Designing an antibody Fv against early nodulin-like protein 18

Target, the phytocyanin domain of Arabidopsis thaliana early nodulin-like protein 18: KNYTVGESTGWFDIQERPSANYQKWADSKSFSLGDFLIFNTDSNHSVVQTYDFKTYKDCDYDNNENNDTTEWSAANPSATSPVPVSISVPLVKEGSNYFFSGNYDGEQCKFGQHFMINVTH

Starting Fv, numbered sequentially along each chain: VH: EVQLVQSGAEVKKPGASVKVSCKASGYNFGRYSIHWVRQAPGQGLEWIGYILPGLGEITYRRKFQGRVTMTADTSTSTVYMELSSLRSEDTAVYYCAREGRLRDSRDLEYWGQGTLVTVSS VL: DVQVTQSPSSLSASVGDRVTITCRSSQSAQDRRGRLKVSWYLHKPGKAPQLLIYEASNRASGVPDRFSGSGSGTDFTLTISSLQPEDFATYYCQQSFRKTITFGQGTKVEIK

Predicted starting complex, target first:
């Protein structure tokens, strides 16, 4: 099954979408192995997926001391000419999956662009 | 529009402290980092550090660690930079500057008018 | 600490000249996502610095087309295609690395 993250809000910084509440959206859903998360965003935004809680809690994409973290984003971010993108992320590991923005060295994550889910079999 | 207005010139003796203010307007004060940069006579630009008021995050250049303190007052939208144990080489024009929006390179787009601090016996 | 070195330290030029300034750092300015964390500034005495180029190659708002930036890795270039009278100033490159900023020592562009 495909789940559109944030529904019509898309995946953006809270300043751009003040009504976005990604954790509330996530809490209303049930996720299983093989499901997909769909991030409707633009080329200036990133999706970081990690299984490491400390990395998620600290919004610290760049301090990855193990292979628990994957970046899902457009190849070349551009502040002046963003293009719409849709990023599909498969859920391939049971348990806690953490998602956040790596933008601005994690500042967008710290202001609220993050959520966690529990994936079941 | 975005404006950064700094306090007036200061004359200090060696060993004293100086506290320079930077009043911000025209944007969401808590969401953007304010940096401090100085230029001593005949020298280039030197970065001192930044404060992100909404998160209370502060980073100082290592050279200034222990002598500089940055604070923010959200009720007046004002950032302060205090430099202690002043020496003659701290004579400089001190600037506050705000990061640009939606960029990952920590560009300093908006600048205060500068504050001359003179340290002399 | 990251070291950032500009070349040349100064130069003399005439109106209409093509001017090239280089910026070299001891560490790559390119992060894992390919972002180029390099900016260029113009600074005149008695005035605040003015942002010219961000992310290595993008002109800031209101900056004329004669200013362009390029580069990758540790080596970056600011080019002024046809120098104008208002362009005599000191130019600084800036590299950011995670939460810190380093400025180059500056390049003074003087009238010949």
């Amino acid at each position: 099954k495909n789940y559109t993250v944030g529904e019509s809000t898309g995946w953006f910084d809270i300043q751009e979408r003040p009504s976005a509440n990604y954790q509330k959206w996530a809490d209303s859903k049930s996720f299983s192995l093989g499901d997909f998360l769909i991030f409707n965003t633009d080329s200036n935004h990133s999706v970081v997926q990690t299984y490491d809680f400390k990395t998620y809690k600290d919004c610290d994409y760049d301090n990855n001391e193990n292979n628990d973290t994957t970046e899902w984003s457009a190849a070349n971010p551009s502040a002046t000419s963003p293009v719409p993108v849709s990023i599909s992320v498969p859920l391939v590991k049971e348990g806690s999956n953490y998602f956040f923005s790596g933008n601005y060295d994690g500042e967008q994550c710290k202001f609220g662009q993050h959520f966690m889910i529990n994936v079941t079999h | 529009e975005v404006q950064l207005v700094q306090s007036g010139a200061e004359v200090k003796k060696p060993g004293a402290s100086v506290k320079v203010s930077c009043k911000a307007s025209g944007y969401n004060f808590g969401r953007y980092s304010i940096h401090w940069v100085r230029q001593a006579p005949g020298q280039g630009l030197e970065w001192i550090g930044y404060i992100l008021p909404g998160l209370g995050e502060i980073t100082y250049r290592r050279k200034f660690q222990g002598r500089v303190t940055m604070t923010a007052d959200t009720s007046t939208s004002t950032v302060y930079m205090e430099l202690s144990s002043l020496r003659s080489e701290d004579t400089a024009v001190y600037y506050c500057a705000r990061e640009g929006r939606l960029r990952d390179s920590r560009d300093l787009e908006y600048w205060g008018q500068g504050t001359l601090v003179t340290v002399s016996s | 600490d990251v070291q950032v070195t500009q070349s040349p330290s100064s130069l003399s030029a005439s109106v209409g000249d093509r001017v090239t300034i280089t910026c070299r750092s001891s560490q790559s300015a390119q992060d894992r996502r390919g972002r180029l964390k390099v900016s260029w500034y113009l600074h005149k005495p008695g005035k605040a610095p003015q942002l010219l180029i961000y992310e290595a190659s993008n002109r800031a708002s209101g900056v004329p087309d004669r200013f362009s930036g390029s580069g990758s890795g540790t080596d970056f270039t600011l080019t002024i295609s046809s120098l104008q009278p208002e362009d005599f100033a000191t130019y600084y490159c800036q590299q950011s690395f995670r939460k810190t900023i380093t400025f180059g020592q500056g390049t003074k562009v003087e009238i010949k």

All structures and binding outcomes here were predicted computationally, not observed in an experiment.

1. The first change was VL R33T in CDR-L1, where the arginine lay against target S46, Y61 and E71 and formed a salt bridge with E71. The binder bearing it was predicted to fall far short of the starting template. The model could not place this variant reliably, suggesting that threonine lacked the reach or chemistry the site needed.

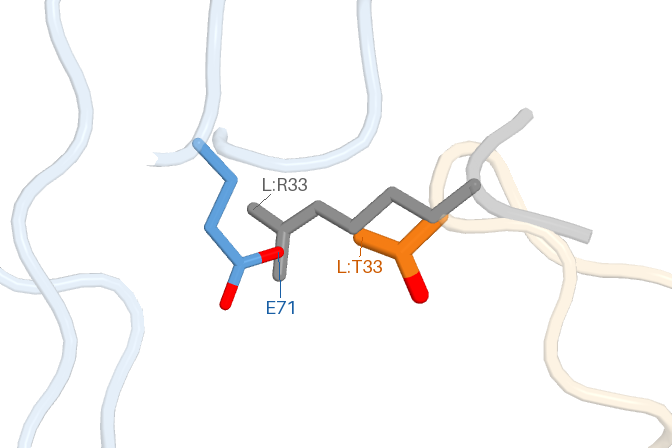
VL R33T near target E71, with the old binder laid onto the new pose (old side chain gray, new one orange, target residues blue). Only one of the repeated predictions is pictured each time, with dashes for its possible hydrogen bonds; the text counts only contacts that most of the models share.

2. VL R33F put an aromatic ring in place of the same arginine, beside target S46, Y61 and E71. This variant was expected to be less able to bind, and the template stayed. Its binding mode was also uncertain, but hydrophobic bulk apparently could not replace a long, positively charged hydrogen-bond donor.

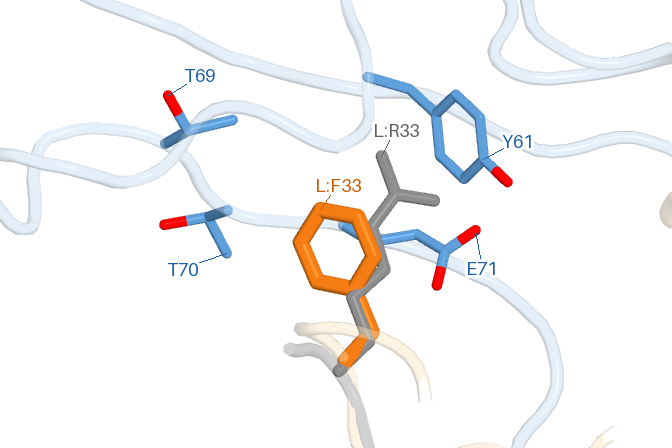
VL R33F with target Y61, T69, T70 and E71, the old binder overlaid on the new pose.

3. VL F97D changed a CDR-L3 residue that had no lasting contact with the target. When it was applied, predicted binding remained about the same, so the template was retained. The aspartate found no target partner either, which may explain why the charge was tolerated. Elsewhere, VH L102 gained packing against target Y104, while VH L52 lost touch with target F111.

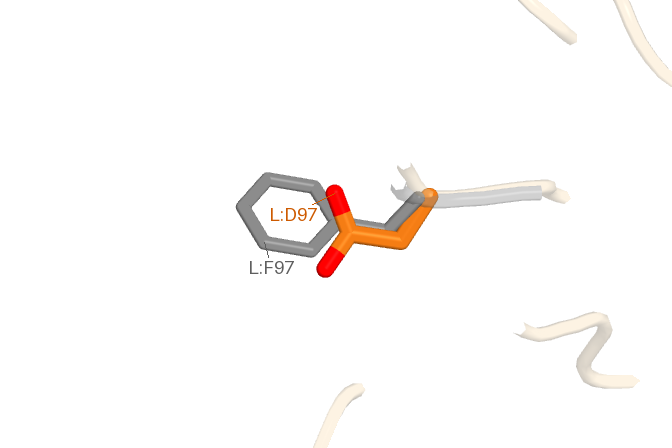
VL F97D, with no target residue near enough to draw.

4. Next came VL R32L, at a CDR-L1 arginine that rested against target Y61. Relative to the template, computed affinity was sharply lowered, and the change was dropped. No dependable structure emerged, so it is only an inference that this position needed a long, polar or positive side chain.

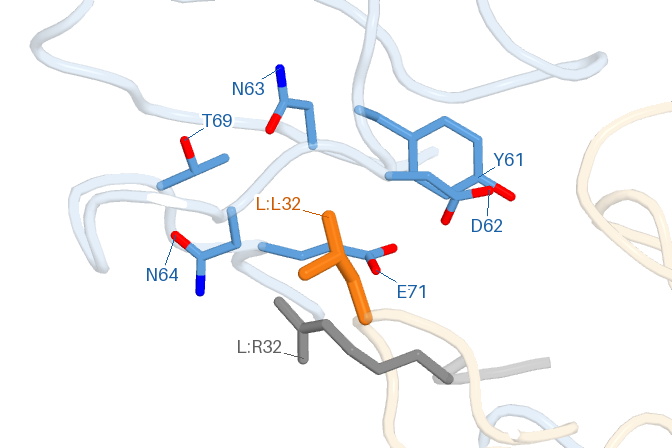
VL R32L among target Y61, D62, N63, N64, T69 and E71.

5. This step combined VH D104S in CDR-H3 with VL D31N/R35E in CDR-L1. VH D104 had leaned on target Y104 and hydrogen-bonded to its backbone, VL R35 had touched target P77, and VL D31 had no regular target partner. The predicted effect on binding was strongly detrimental, and none of the changes was kept. With no trustworthy placement of the variant, the loss could not be traced to any one of them.

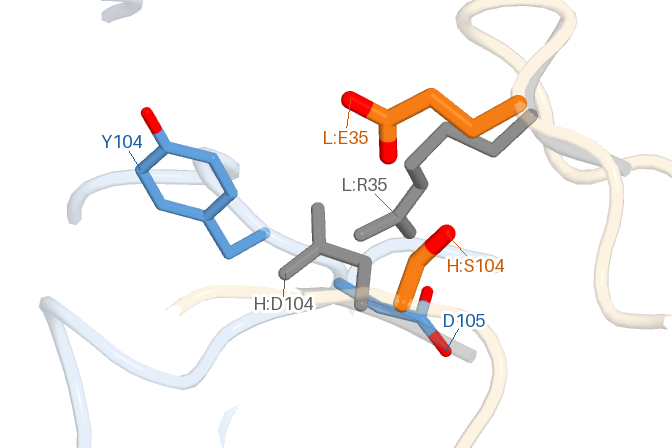
VL R35E and VH D104S with target Y104 and D105, the old binder overlaid on the new pose.

6. VH L102Y/R106H in CDR-H3 came with VL K99H in CDR-L3. VH L102 had made a backbone hydrogen bond to target Y104, VH R106 had a salt bridge to target E107, and VL K99 sat near the like-charged target K110. The computed verdict was a large loss, and the template stood. The new contacts were uncertain. Mostly neutral histidine would be a weaker partner for target E107, though the other changes could also have been responsible.

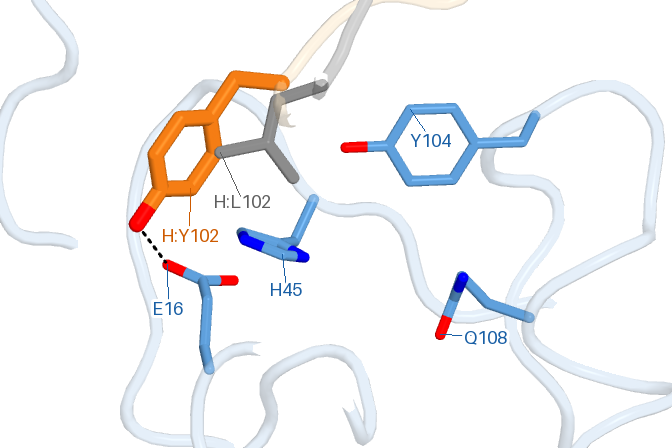
VH L102Y with target E16, H45, Y104 and Q108.

7. VH N28T/R31Y/E57I spanned CDR-H1 and CDR-H2. VH N28 had no stable target contact, while VH R31 formed a salt bridge with target D13 and touched target Q15 and F111. VH E57 paired with target K110 but lay close to the acidic target E107. The binder bearing these changes was predicted to outperform the template by a wide margin and replaced it. VH Y31 settled against target I14, Q15 and F111, with a backbone hydrogen bond to Q15, and VH T28 stayed out of contact. Target E107 now met VH I57, hydrogen-bonded to VH Y50 and was no longer close to VH E99. Aromatic packing and less charge repulsion plausibly helped, but no change was tested alone.

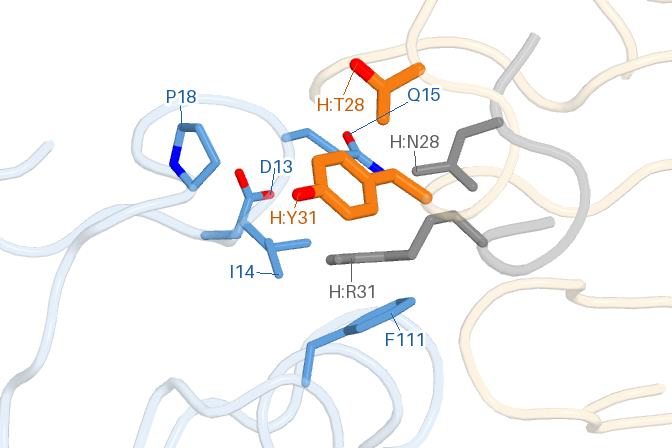
VH N28T/R31Y with target D13, I14, Q15, P18 and F111.

8. VL F97Y added a hydroxyl to the CDR-L3 phenylalanine, which had no persistent target contact. The variant was expected to be better able to bind and became the template. The tyrosine did not engage the target either, and VL R33 lost its salt bridge to target E71, so the contacts did not explain the gain.

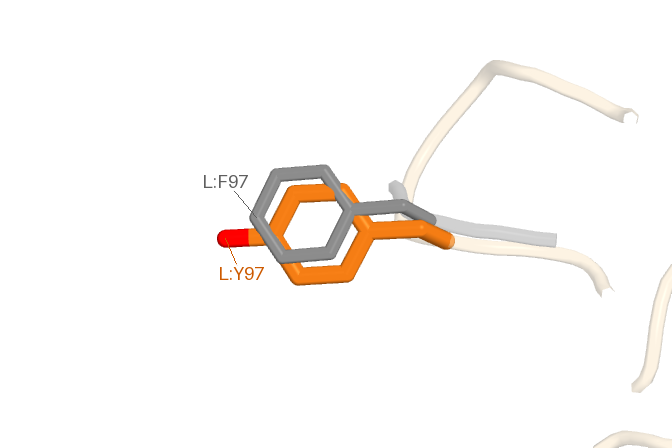
VL F97Y, with no target residue within drawing range.

9. VH L55Y was paired with VL R33Y. The CDR-H2 leucine had nestled against target E107, K110 and F111. VL R33 by now touched target S46, E71 and S73 and hydrogen-bonded to target N103 and the backbone of target N44. When both changes were applied, modelled binding weakened greatly, and both were discarded. The complex could not be modelled with confidence. The result echoed VL R33F, although crowding by VH Y55 could also have contributed.

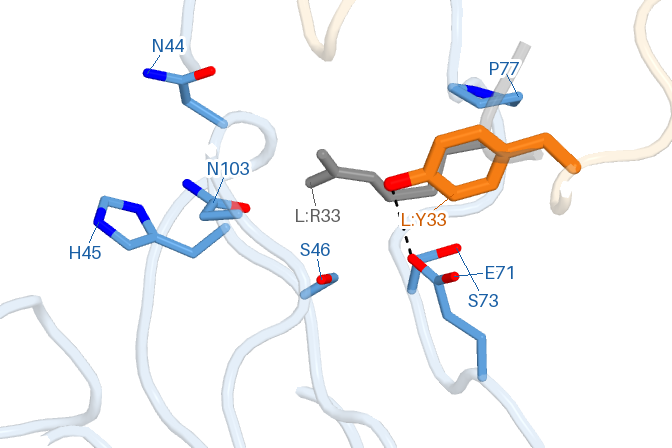
VL R33Y with target N44, H45, S46, E71, S73, P77 and N103.

10. The next step joined VH G100S in CDR-H3 to VL N58R in CDR-L2. The glycine had made a backbone hydrogen bond to target Y104, and the asparagine had touched target T80. Predicted affinity was lowered relative to the template, which was retained. VL R58 added hydrogen bonds to the backbone of target A79 and T80, but VH S100 made no consistent contact, and VH R101 switched its salt bridge from target E16 to E107. Losing glycine's flexibility may have rearranged CDR-H3, though the two changes were not separated.

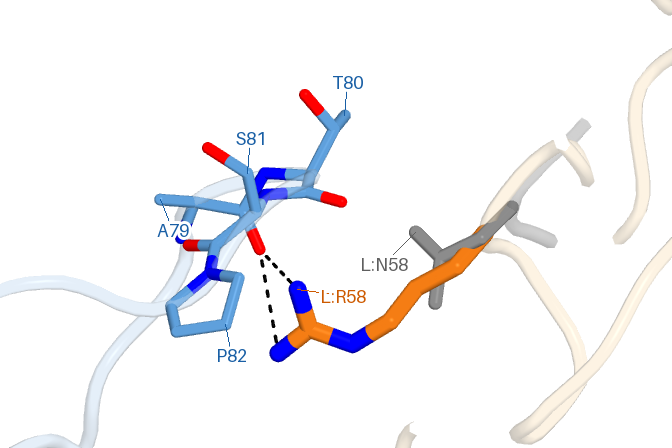
VL N58R beside target A79, T80, S81 and P82.

11. VL R33D reversed the charge of the arginine that contacted target N44, S46, E71, S73 and N103. Its computed effect on binding was severely detrimental, and it was not carried forward. The aspartate hydrogen-bonded to target Y61 and touched target P77, but sat near the negative target E71. The whole Fv shifted, taking VH Y31 away from target I14 and Q15. Repulsion probably compounded the loss of arginine's reach.

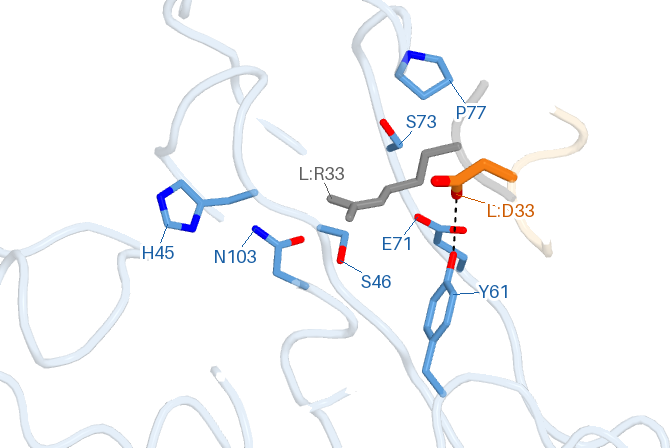
VL R33D with target H45, S46, Y61, E71, S73, P77 and N103.

12. VH I57D came with VL I101L. VH I57 had rested against target E107, while VL I101 in CDR-L3 had no sustained target contact. The predicted verdict was a loss, so the template stayed. VL L101 remained off the interface. Like the original glutamate, VH D57 formed a salt bridge with target K110 while sitting close to target E107, which lost its hydrogen bond to VH Y50. An acid here seemed to cost more than it returned, although the VL change could not be ruled out.

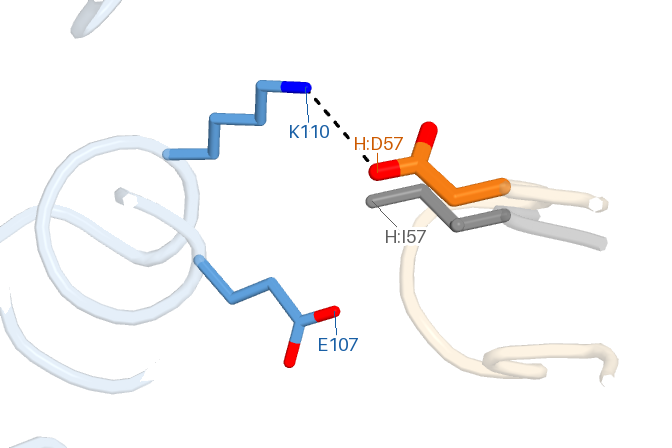
VH I57D with target E107 and K110.

13. VL R32K/R35I changed two CDR-L1 arginines. VL R32 had lain against target Y61 and hydrogen-bonded to its backbone, while VL R35 had hydrogen-bonded to target S43 and N44 and touched target P77. The binder bearing this pair outperformed the template in the prediction and took its place. VL K32 kept the target Y61 contacts and added a hydrogen bond to the backbone of target D62, whereas VL I35 had no lasting target contact. Lysine may have preserved the donor chemistry that leucine lacked in step 4, but neither change could be credited alone.

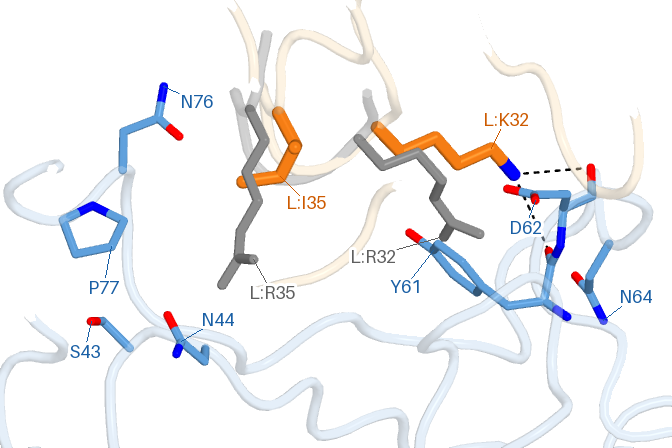
VL R32K/R35I with target S43, N44, Y61, D62, N64, N76 and P77.

14. VH Y50R replaced the CDR-H2 tyrosine that both pressed against and hydrogen-bonded to target E107. This variant was expected to be less able to bind and was set aside. The arginine did form a salt bridge with E107, but VH Y31 lost its hydrogen bond to target Q15 and its contact with target P18. The new charge pair apparently did not make up for the missing ring and the rearranged contacts.

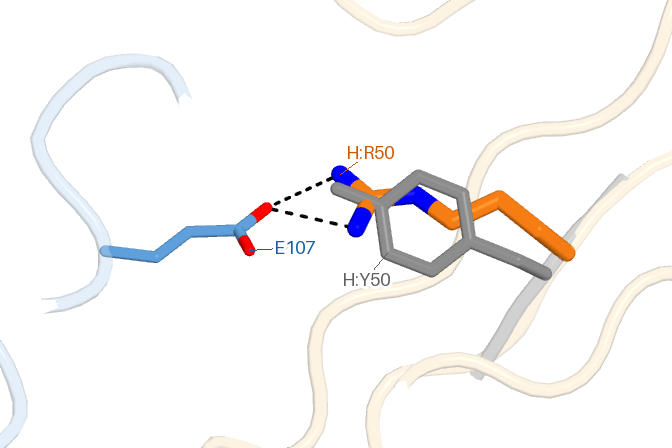
VH Y50R beside target E107.

The best design was the template from step 13, carrying VH N28T/R31Y/E57I and VL R32K/R35I/F97Y. It was predicted to bind far better than the starting Fv, with a confidently modelled interface.

Final Fv: VH: EVQLVQSGAEVKKPGASVKVSCKASGYTFGYYSIHWVRQAPGQGLEWIGYILPGLGIITYRRKFQGRVTMTADTSTSTVYMELSSLRSEDTAVYYCAREGRLRDSRDLEYWGQGTLVTVSS VL: DVQVTQSPSSLSASVGDRVTITCRSSQSAQDKRGILKVSWYLHKPGKAPQLLIYEASNRASGVPDRFSGSGSGTDFTLTISSLQPEDFATYYCQQSYRKTITFGQGTKVEIK

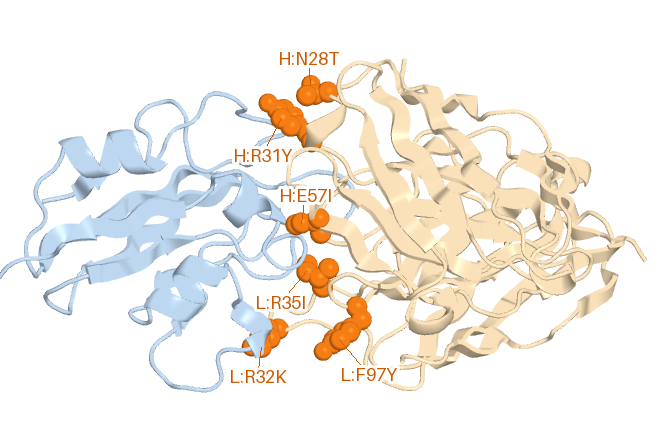
The whole final complex, with the target pale blue, the binder pale orange and side chains that differ from the start as orange spheres.

On VH, the predictions favored uncharged packing residues (Y50, L52, L55 and I57) over target E107, K110 and F111, with tyrosines at 31 and 32 against target I14, Q15 and P18. CDR-H3 supplied the charge partners for target E107 through VH R101 and R106, while VH R103 and D104 hydrogen-bonded to target Y104.

On VL, they favored long, basic side chains: K32 at target Y61 and D62, R33 at target E71, S73 and N103, and R98 and K99 at the acidic patch around target D60 and D105. Tyrosine was preferred at VL 97 despite making no direct contact.

The predictions argued most directly against replacing VL R33 with a small, aromatic or acidic residue, against leucine at VL 32 and against arginine at VH 50. Less certainly, because these came with other changes, they disfavored acids at VH 57 and VL 35, a larger residue at VH 55 and the changes tried in CDR-H3. An extra salt bridge was no guarantee of better predicted binding.